# Side-chain swaps in a nanobody against an Aha1-like domain protein

The target is Activator of Hsp90 ATPase homologue 1/2-like C-terminal domain-containing protein.

Target sequence: MTDIEIDQFIAREPAAVWRALTEPELLARWWATGDIKPVVGHRFTLDMGSWGQQPCEVLEVEEGRLLSFTFAEGSLDTTITWRLEPEGAGTRLFLRHAGFAADSPALKGMGNGWPALIRRIEPALA

Starting nanobody, numbered sequentially along the chain: QVQLVESGGRLVQTGGSLRLSCAASGDTSSIAINGWFRQAPGKEREFVAAITVDRGRAYYADSVAGRFTISRDNAKNTVALQMNSLKPEDTAIYYCAAKESLLTDGEGEYWGQGTQVTVSS

Predicted structure:
């Protein structure tokens, strides 16, 4: 297994969840400081605090529905993909974080970290 | 829980070399990255080097790049910092660190007690 795959329901409409993934001010409320933009080829960093800035590059964008970018080039060398689907009045948010070595401690540790982090999105949109 | 114990800190002369070691124990099955940090008197603790557990990829603070090398011995569950071309500015307490995830600051972090490195003129 080389991928983390998670999905969670968020009781906010897809447009709001998209903003939480693509606008730096909202991203900083639940995850990290960084100049993210939903533009293919856009390079940015995510500030992981004392462990440093992690370089990223946007790979794919389907406005309001899909955002994919490389994460931590030069260290983890992974790819994060967000996909949004409407679910009732809210959103089903899918995460795929890929590129780990099979069954590695990093795959386990990063997989353990994502669920609590994703749960911060809904309150950040209040 | 993860416990980290550093060793190897001592007094060395400018231009000298020193190797620090960090032994990890407890449940390390979820540790994604190991690191070294340092704190000089009157300064905040600063990042020195990190290495990923799964791929062995290392990255460094600019101030030590080219002089320090972080490495990991998976069989011994140890992390090392080889410090070459030491300068008085490298004088600090050096802390071994481990982190479960690069996703957040602070959560899932473990720290050793530190080992003193002193670089004399």
């Amino acid at each position: 297994m080389t991928d983390i795959e998670i999905d969670q329901f968020i009781a906010r409409e897809p447009a709001a969840v998209w903003r939480a993934l693509t606008e730096p001010e909202l991203l900083a409320r639940w995850w990290a400081t960084g100049d993210i933009k939903p533009v293919v080829g856009h390079r940015f960093t995510l500030d992981m605090g004392s462990w440093g800035q992690q370089p990223c590059e946007v790979l794919e964008v389907e406005e309001g529905r899909l955002l994919s970018f490389t994460f931590a080039e030069g260290s983890l060398d992974t790819t994060i993909t967000w996909r949004l689907e409407p679910e009732g009045a809210g959103t089903r948010l899918f995460l795929r974080h890929a590129g780990f070595a099979a069954d590695s401690p990093a795959l386990k540790g990063m997989g353990n970290g994502w669920p609590a982090l994703i749960r911060r999105i809904e309150p950040a949109l209040a | 829980q993860v416990q980290l114990v550093e060793s190897g800190g001592r007094l060395v002369q400018t231009g000298g070399s020193l190797r620090l070691s960090c032994a990890a124990s407890g449940d390390t099955s979820s540790i994604a990255i190991n690191g070294w940090f340092r704190q000089a008197p009157g300064k905040e603790r600063e990042f020195v080097a990190a290495i990923t557990v799964d791929r062995g990829r290392a990255y460094y603070a600019d101030s030590v790049a080219g002089r320090f090398t972080i490495s990991r011995d998976n069989a011994k569950n140890t992390v090392a910092l080889q410090m070459n071309s030491l300068k008085p500015e490298d004088t600090a307490i050096y802390y071994c660190a481990a982190k479960e995830s690069l996703l957040t600051d602070g959560e899932g972090e473990y720290w050793g007690q530190g080992t003193q490195v002193t670089v004399s003129s």

All structures and binding outcomes here are computed, with no affinity measurements behind them.

## Design 1: p.Leu103Ile

Predicted binding after p.Leu103Ile, in CDR3, remains comparable to that of the starting nanobody. Leu103 hydrogen-bonds through its backbone to target Trp31 and rests against target Met110, Gly113 and Trp114. Isoleucine, equally aliphatic, keeps all this and adds packing with target Trp31, Phe71 and Leu117. Losses elsewhere, including binder Asp105's hydrogen bond to target Ser50, may offset the gain. The starting sequence remains the current lead.

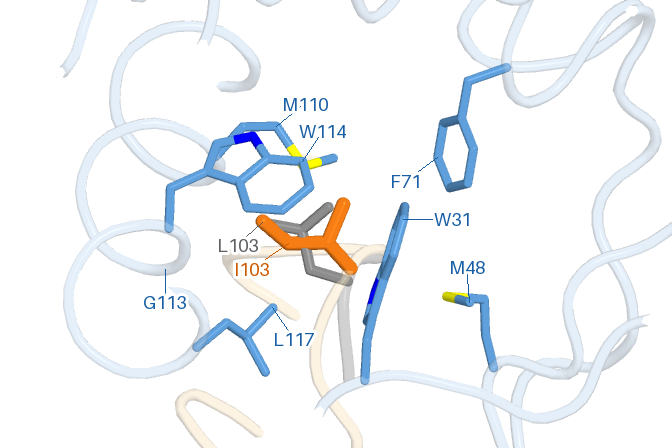
The p.Leu103Ile swap (old side chain gray, new orange) among target Trp31, Phe71, Met110, Trp114 and Leu117 (blue). The close-ups each come from a single predicted structure, whose polar contacts are dashed; some don't hold up in repeat predictions, and the text doesn't count them.

## Design 2: p.Ser101Gly and p.Leu103Tyr

In the variant with CDR3 swaps p.Ser101Gly and p.Leu103Tyr, modelled binding is far weaker than in the current lead. Glycine gives up most of serine's contact with target Met110. Tyrosine reaches target Gly113 and Leu117 but loses Met110, Trp114 and the backbone bond to Trp31. A looser loop, an ill-fitting ring or both could be responsible.

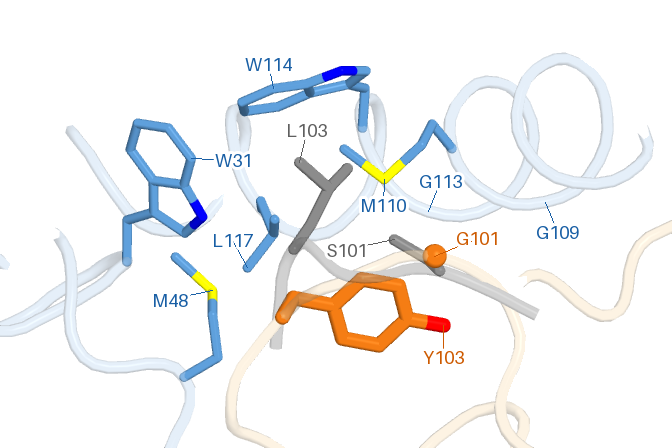
The p.Ser101Gly and p.Leu103Tyr swaps beside target Trp31, Met110, Gly113 and Leu117.

## Design 3: p.Ser30Tyr

Within CDR1, p.Ser30Tyr leaves predicted affinity essentially unaltered. Either residue lies against target Lys108, so the ring finds no new partner, while binder Leu102 slips off target Met110. Serine stays.

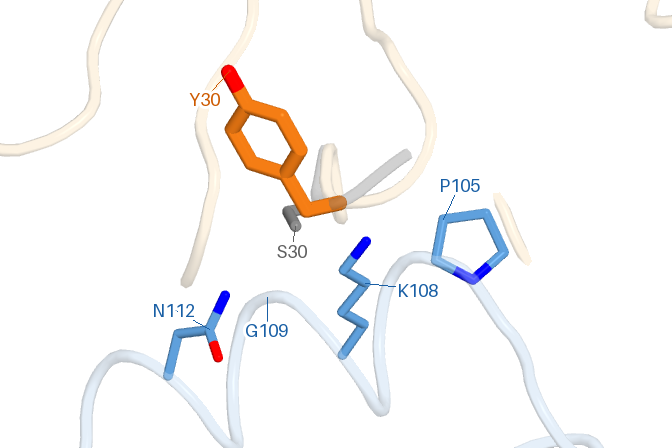
The p.Ser30Tyr swap near target Pro105, Lys108 and Asn112.

## Design 4: p.Glu109Arg

Consider p.Glu109Arg in CDR3, which is predicted to worsen binding greatly. Glutamate hydrogen-bonds to target Trp51, presumably accepting from the indole NH. Arginine's side chain cannot play that role and only grazes the ring. CDR2 contacts shift too, with binder Arg55 losing its bond to the backbone of target Gly99.

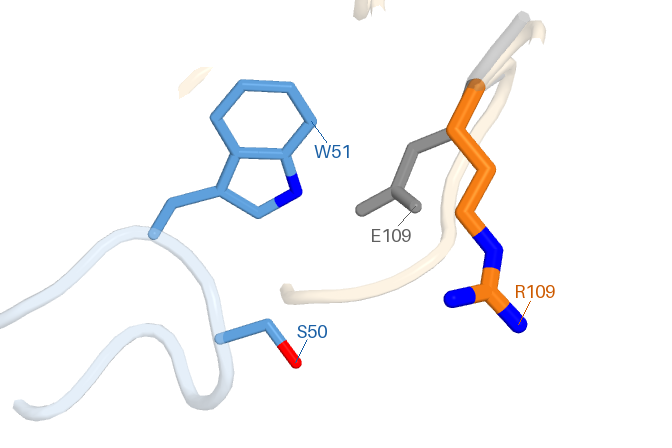
The p.Glu109Arg swap beside target Ser50 and Trp51.

## Design 5: p.Asn34Gln and p.Ser101Asp

Computed binding improves after p.Asn34Gln in CDR1 and p.Ser101Asp in CDR3. Binder residue 34 still only brushes target Trp51, and Asp101 sits against target Met110 as serine did. These contacts do not explain the gain, and neither swap can be credited alone. Both enter the current lead.

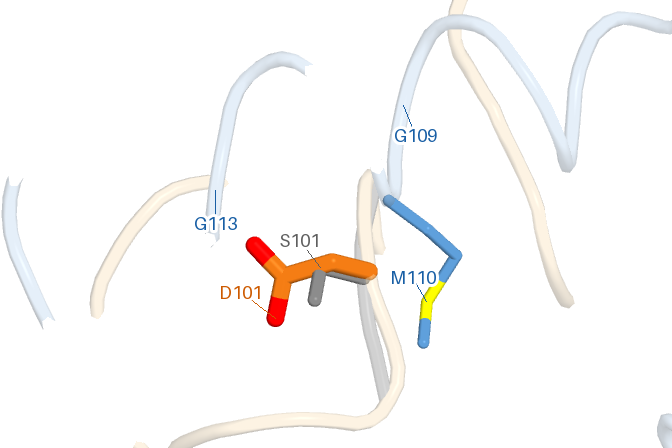
The p.Ser101Asp swap beside target Gly109, Met110 and Gly113.

## Design 6: p.Ile31Pro and p.Leu103Trp

With p.Ile31Pro in CDR1 and p.Leu103Trp, the predicted association is much weaker than in the current lead. Tryptophan meets target Phe71 and Met110 but loses Gly113, Trp114, Leu117 and the bond to Trp31, suggesting it is too bulky for leucine's place. Binder Ile31 makes little contact itself, yet proline may distort its loop, since neighbouring Ser29 and Ser30 both release target Lys108.

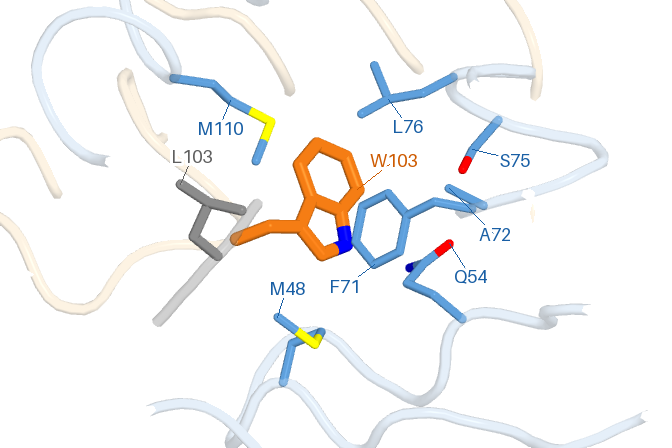
The p.Leu103Trp swap with target Met48, Phe71, Leu76 and Met110.

## Design 7: p.Ser30Trp, p.Asp54His and p.Asp101Tyr

Together, p.Ser30Trp, p.Asp54His and p.Asp101Tyr, one in each CDR, sharply decrease predicted affinity. In the current lead, Ser30 touches target Lys108, Asp101 touches target Met110, and Asp54 fits against target Ala101, Ser104 and Ala106, hydrogen-bonding to the serine. Three larger rings may crowd these sites, but the variant cannot be placed reliably, so its contacts are unknown.

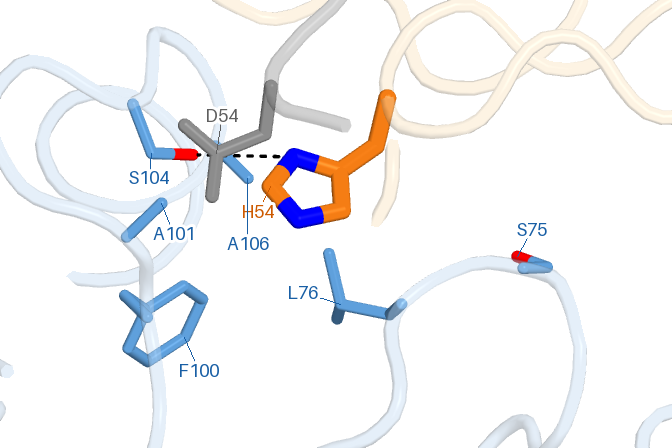
The p.Asp54His swap with target Phe100, Ala101, Ser104 and Ala106.

## Design 8: p.Ala98Pro and p.Leu102Lys

Take p.Ala98Pro with p.Leu102Lys, a CDR3 pair that makes modelled binding far worse. Leu102 nestles among target Trp51, Gln54, Leu76 and Met110, a mostly nonpolar setting where burying a charge would probably be costly. Binder Ala98 hardly reaches the target, though proline could bend the loop's base. No dependable pose emerges to check either idea.

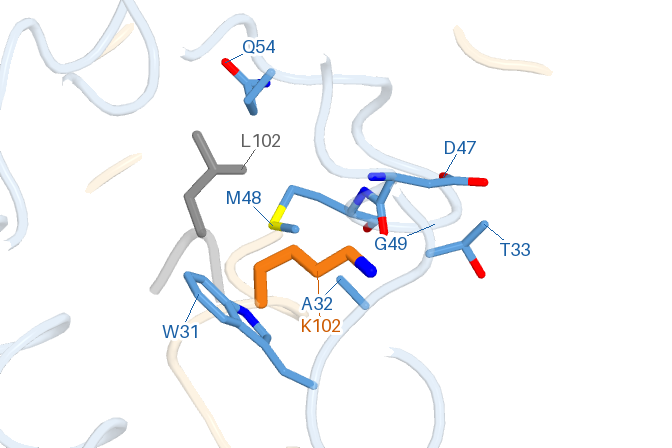
The p.Leu102Lys swap, laid onto the earlier design's pose, near target Trp31, Met48 and Gln54.

## Design 9: p.Arg57Gly

Predicted binding improves after p.Arg57Gly in CDR2. Arginine lies along target Gly74 and Ser75 and forms a salt bridge with Asp77, and glycine surrenders nearly all of that. In exchange, binder Thr52 gains a hydrogen bond to the backbone of target Ser75 and contact with Leu76. Removing the long side chain may let the loop settle better, outweighing the ion pair. Gly57 joins the current lead.

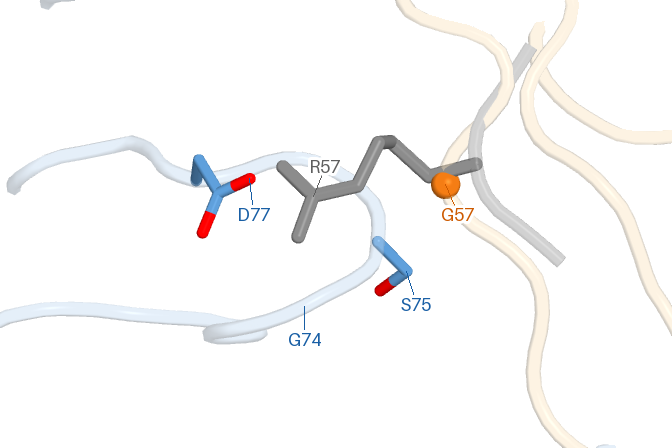
The p.Arg57Gly swap beside target Gly74, Ser75 and Asp77.

## Design 10: p.Gly35Leu and p.Thr52Ser

In the variant carrying p.Gly35Leu in CDR1 and p.Thr52Ser in CDR2, computed binding is far weaker than in the current lead. Leucine reaches target Ser50, but binder Phe37 and Ala50 both lose target Trp51, so glycine may be leaving room for that indole. Ser52 keeps threonine's bond to target Ser75 but, lacking the methyl group, no longer meets Leu76.

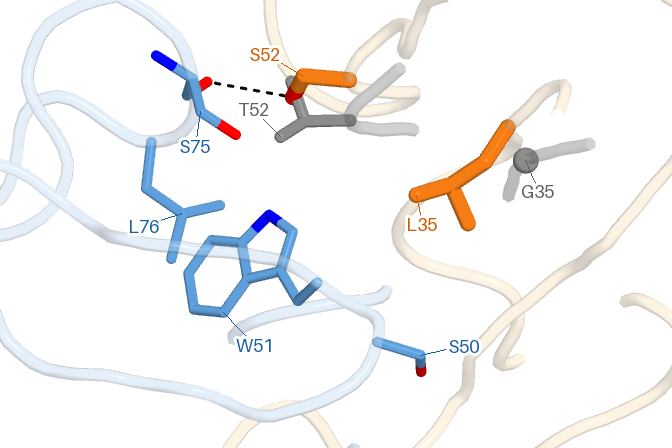
The p.Gly35Leu and p.Thr52Ser swaps with target Ser50, Trp51, Ser75 and Leu76.

## Design 11: p.Asp54Lys and p.Leu103His

Combining p.Asp54Lys and p.Leu103His greatly decreases expected affinity. Lysine keeps contact with target Ser104 but loses Ala106. Histidine retains leucine's partners and adds others, including a hydrogen bond to the backbone of target Met110. The contacts alone hardly explain the drop; reversing a CDR2 charge or burying a polar ring might.

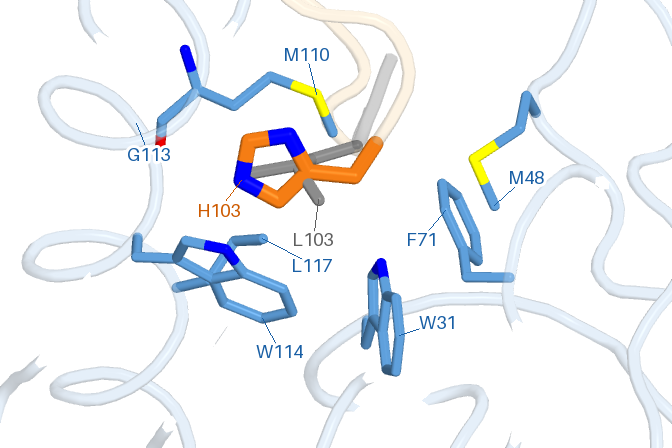
The p.Leu103His swap among target Trp31, Phe71, Met110 and Trp114.

## Design 12: p.Ile33Phe, p.Leu103Met and p.Glu109Trp

Consider p.Ile33Phe, p.Leu103Met and p.Glu109Trp, which together worsen predicted binding severely. In the current lead, CDR1's Ile33 leans on target Trp51 and binder Glu109 just skims it, so two new aromatics could crowd that ring. Methionine replaces a well-packed leucine with a more flexible chain. The modelled complex is too uncertain to separate these effects.

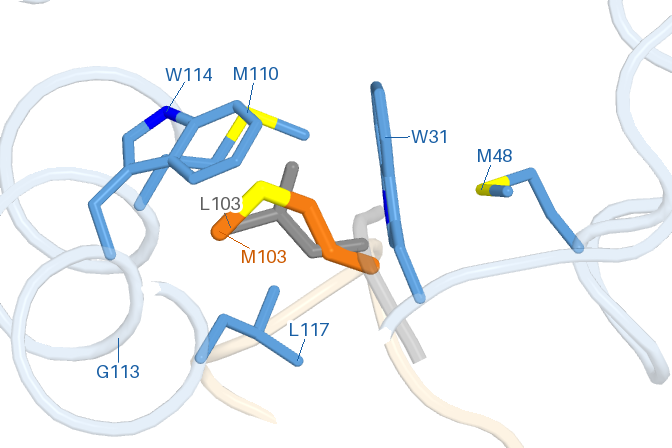
The p.Leu103Met swap with target Trp31, Met110, Trp114 and Leu117.

## Design 13: p.Thr104Ile

Modelled binding after p.Thr104Ile in CDR3 remains comparable to the current lead's. Both side chains rest on target Leu117. Binder Glu107 gains a salt bridge to target Arg120 and framework Phe47 meets target Trp51, while binder Arg55 loses a bond to the backbone of target Leu76. The trade appears even, and the current lead is unchanged.

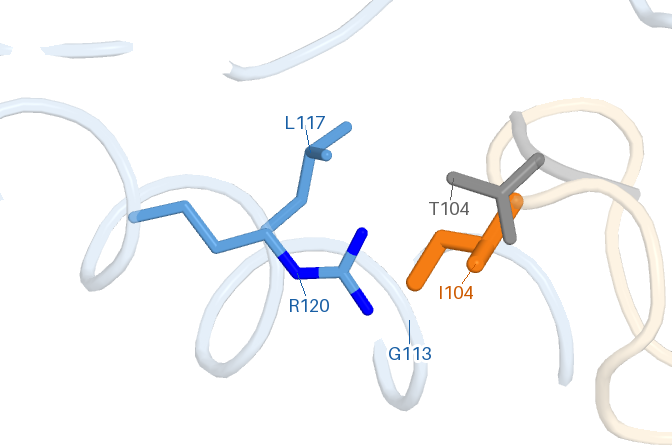
The p.Thr104Ile swap beside target Gly113, Leu117 and Arg120.

## Design 14: p.Val53Leu, p.Arg55Lys and p.Thr104Ile

With p.Val53Leu and p.Arg55Lys in CDR2, plus p.Thr104Ile, predicted binding is stronger than in the current lead. Leu53 keeps valine's contact with target Pro105 and adds a backbone-to-backbone hydrogen bond with Ala106, while binder Asp54 gains target Phe100. Lys55, like arginine, bonds to the backbones of target Leu76 and Gly99. Ile104 stays on target Leu117, and the salt bridge to Arg120 reappears. Since p.Thr104Ile alone is neutral, the CDR2 pair probably contributes, perhaps in concert with it. All three are carried forward.

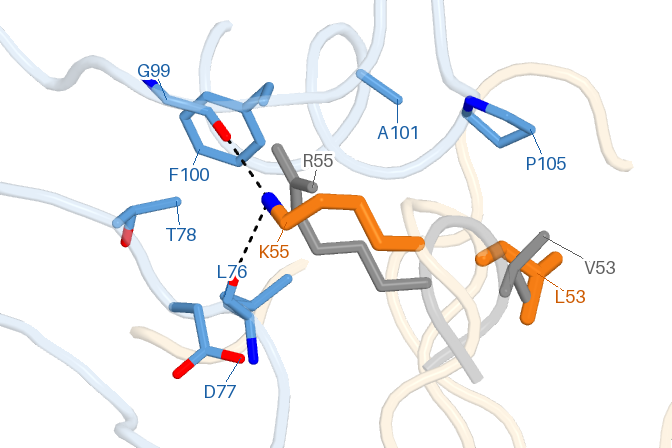
The p.Val53Leu and p.Arg55Lys swaps with target Leu76, Gly99, Phe100 and Pro105.

## Design 15: p.Ser30Lys and p.Gly57Ala

Within the binder, p.Ser30Lys and p.Gly57Ala together decrease computed affinity. Lys30 keeps serine's contact with target Lys108 but brings like charges together. Ala57 presses on target Ser75, which glycine scarcely reaches, and binder Asp54 loses target Ser104. Either repulsion or a nudged CDR2 could account for the decline.

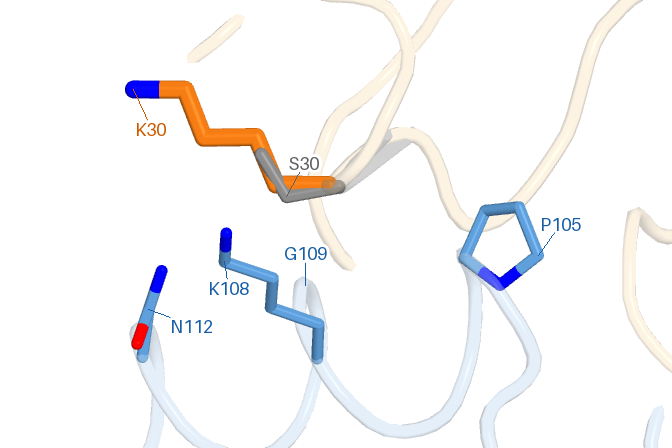
The p.Ser30Lys swap near target Pro105, Lys108 and Asn112.

## Design 16: p.Ala32Tyr, p.Thr52Asn and p.Leu53Ile

Take p.Ala32Tyr in CDR1 with p.Thr52Asn and p.Leu53Ile in CDR2, which make predicted binding much worse. Tyrosine adds target Pro105 to alanine's partners, Ala106 and Met110, while Ile53 nearly leaves Pro105 and loses the backbone bond to Ala106. Asn52 keeps threonine's packing on target Ser75 and Leu76, but binder Asp54 loses target Phe100 and Ala106. The new ring may be displacing CDR2, although no swap is isolated.

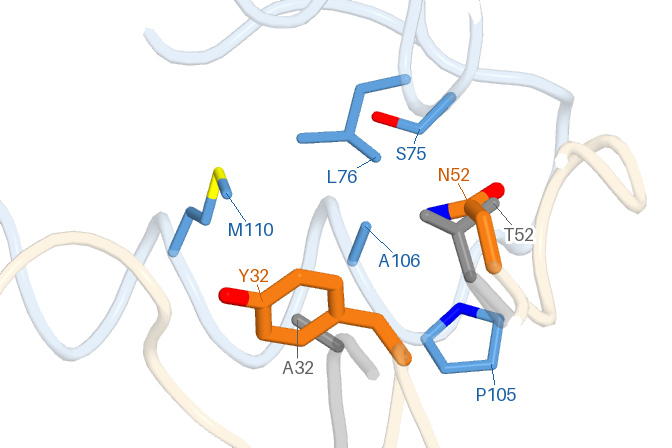
The p.Ala32Tyr and p.Thr52Asn swaps with target Ser75, Leu76, Pro105 and Ala106.

## What the predictions favor

Design 14 is the best overall, with far better predicted binding than the start. It carries p.Asn34Gln, p.Val53Leu, p.Arg55Lys, p.Arg57Gly, p.Ser101Asp and p.Thr104Ile.

Final sequence: QVQLVESGGRLVQTGGSLRLSCAASGDTSSIAIQGWFRQAPGKEREFVAAITLDKGGAYYADSVAGRFTISRDNAKNTVALQMNSLKPEDTAIYYCAAKEDLLIDGEGEYWGQGTQVTVSS

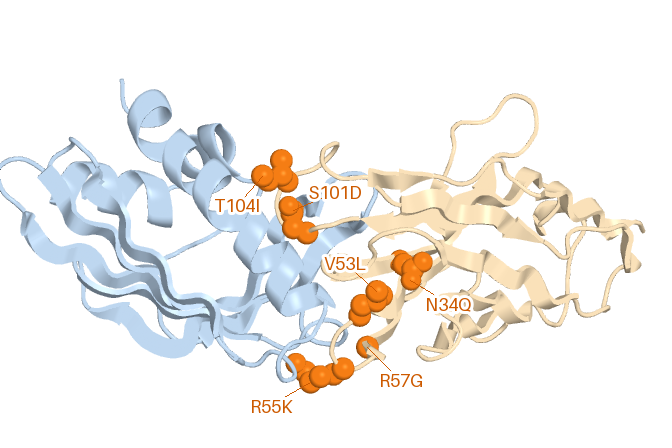
The final complex, target pale blue and binder pale orange, with side chains that differ from the start as orange spheres.

The predictions favor a cradle for target Trp51, built from binder Ile33, Phe37, Ala50, Ala97 and Lys99, with Gly35 leaving space and Glu109 supplying a hydrogen-bond acceptor. Against the nonpolar surface around target Met110, Trp114 and Leu117, they favor aliphatic CDR3 residues: leucine at 102, leucine or isoleucine at 103, and isoleucine or the similarly branched threonine at 104. Binder Gln34 and Asp101 are favored as a pair.

CDR2 appears to depend on close fit and hydrogen bonds to the target's backbone, with threonine at 52, leucine at 53, aspartate at 54, a basic donor at 55 and glycine at 57. In CDR1, Ser29 and Ser30 hold target Lys108.

The clearest thing to avoid is arginine at binder position 109. The predictions also disfavor rings at 103, lysine at 30, 54 or 102, proline at 31 or 98, and added bulk at 32, 33 or 35, though these warnings all rest on combined swaps. Extra contacts alone do not guarantee better predicted binding.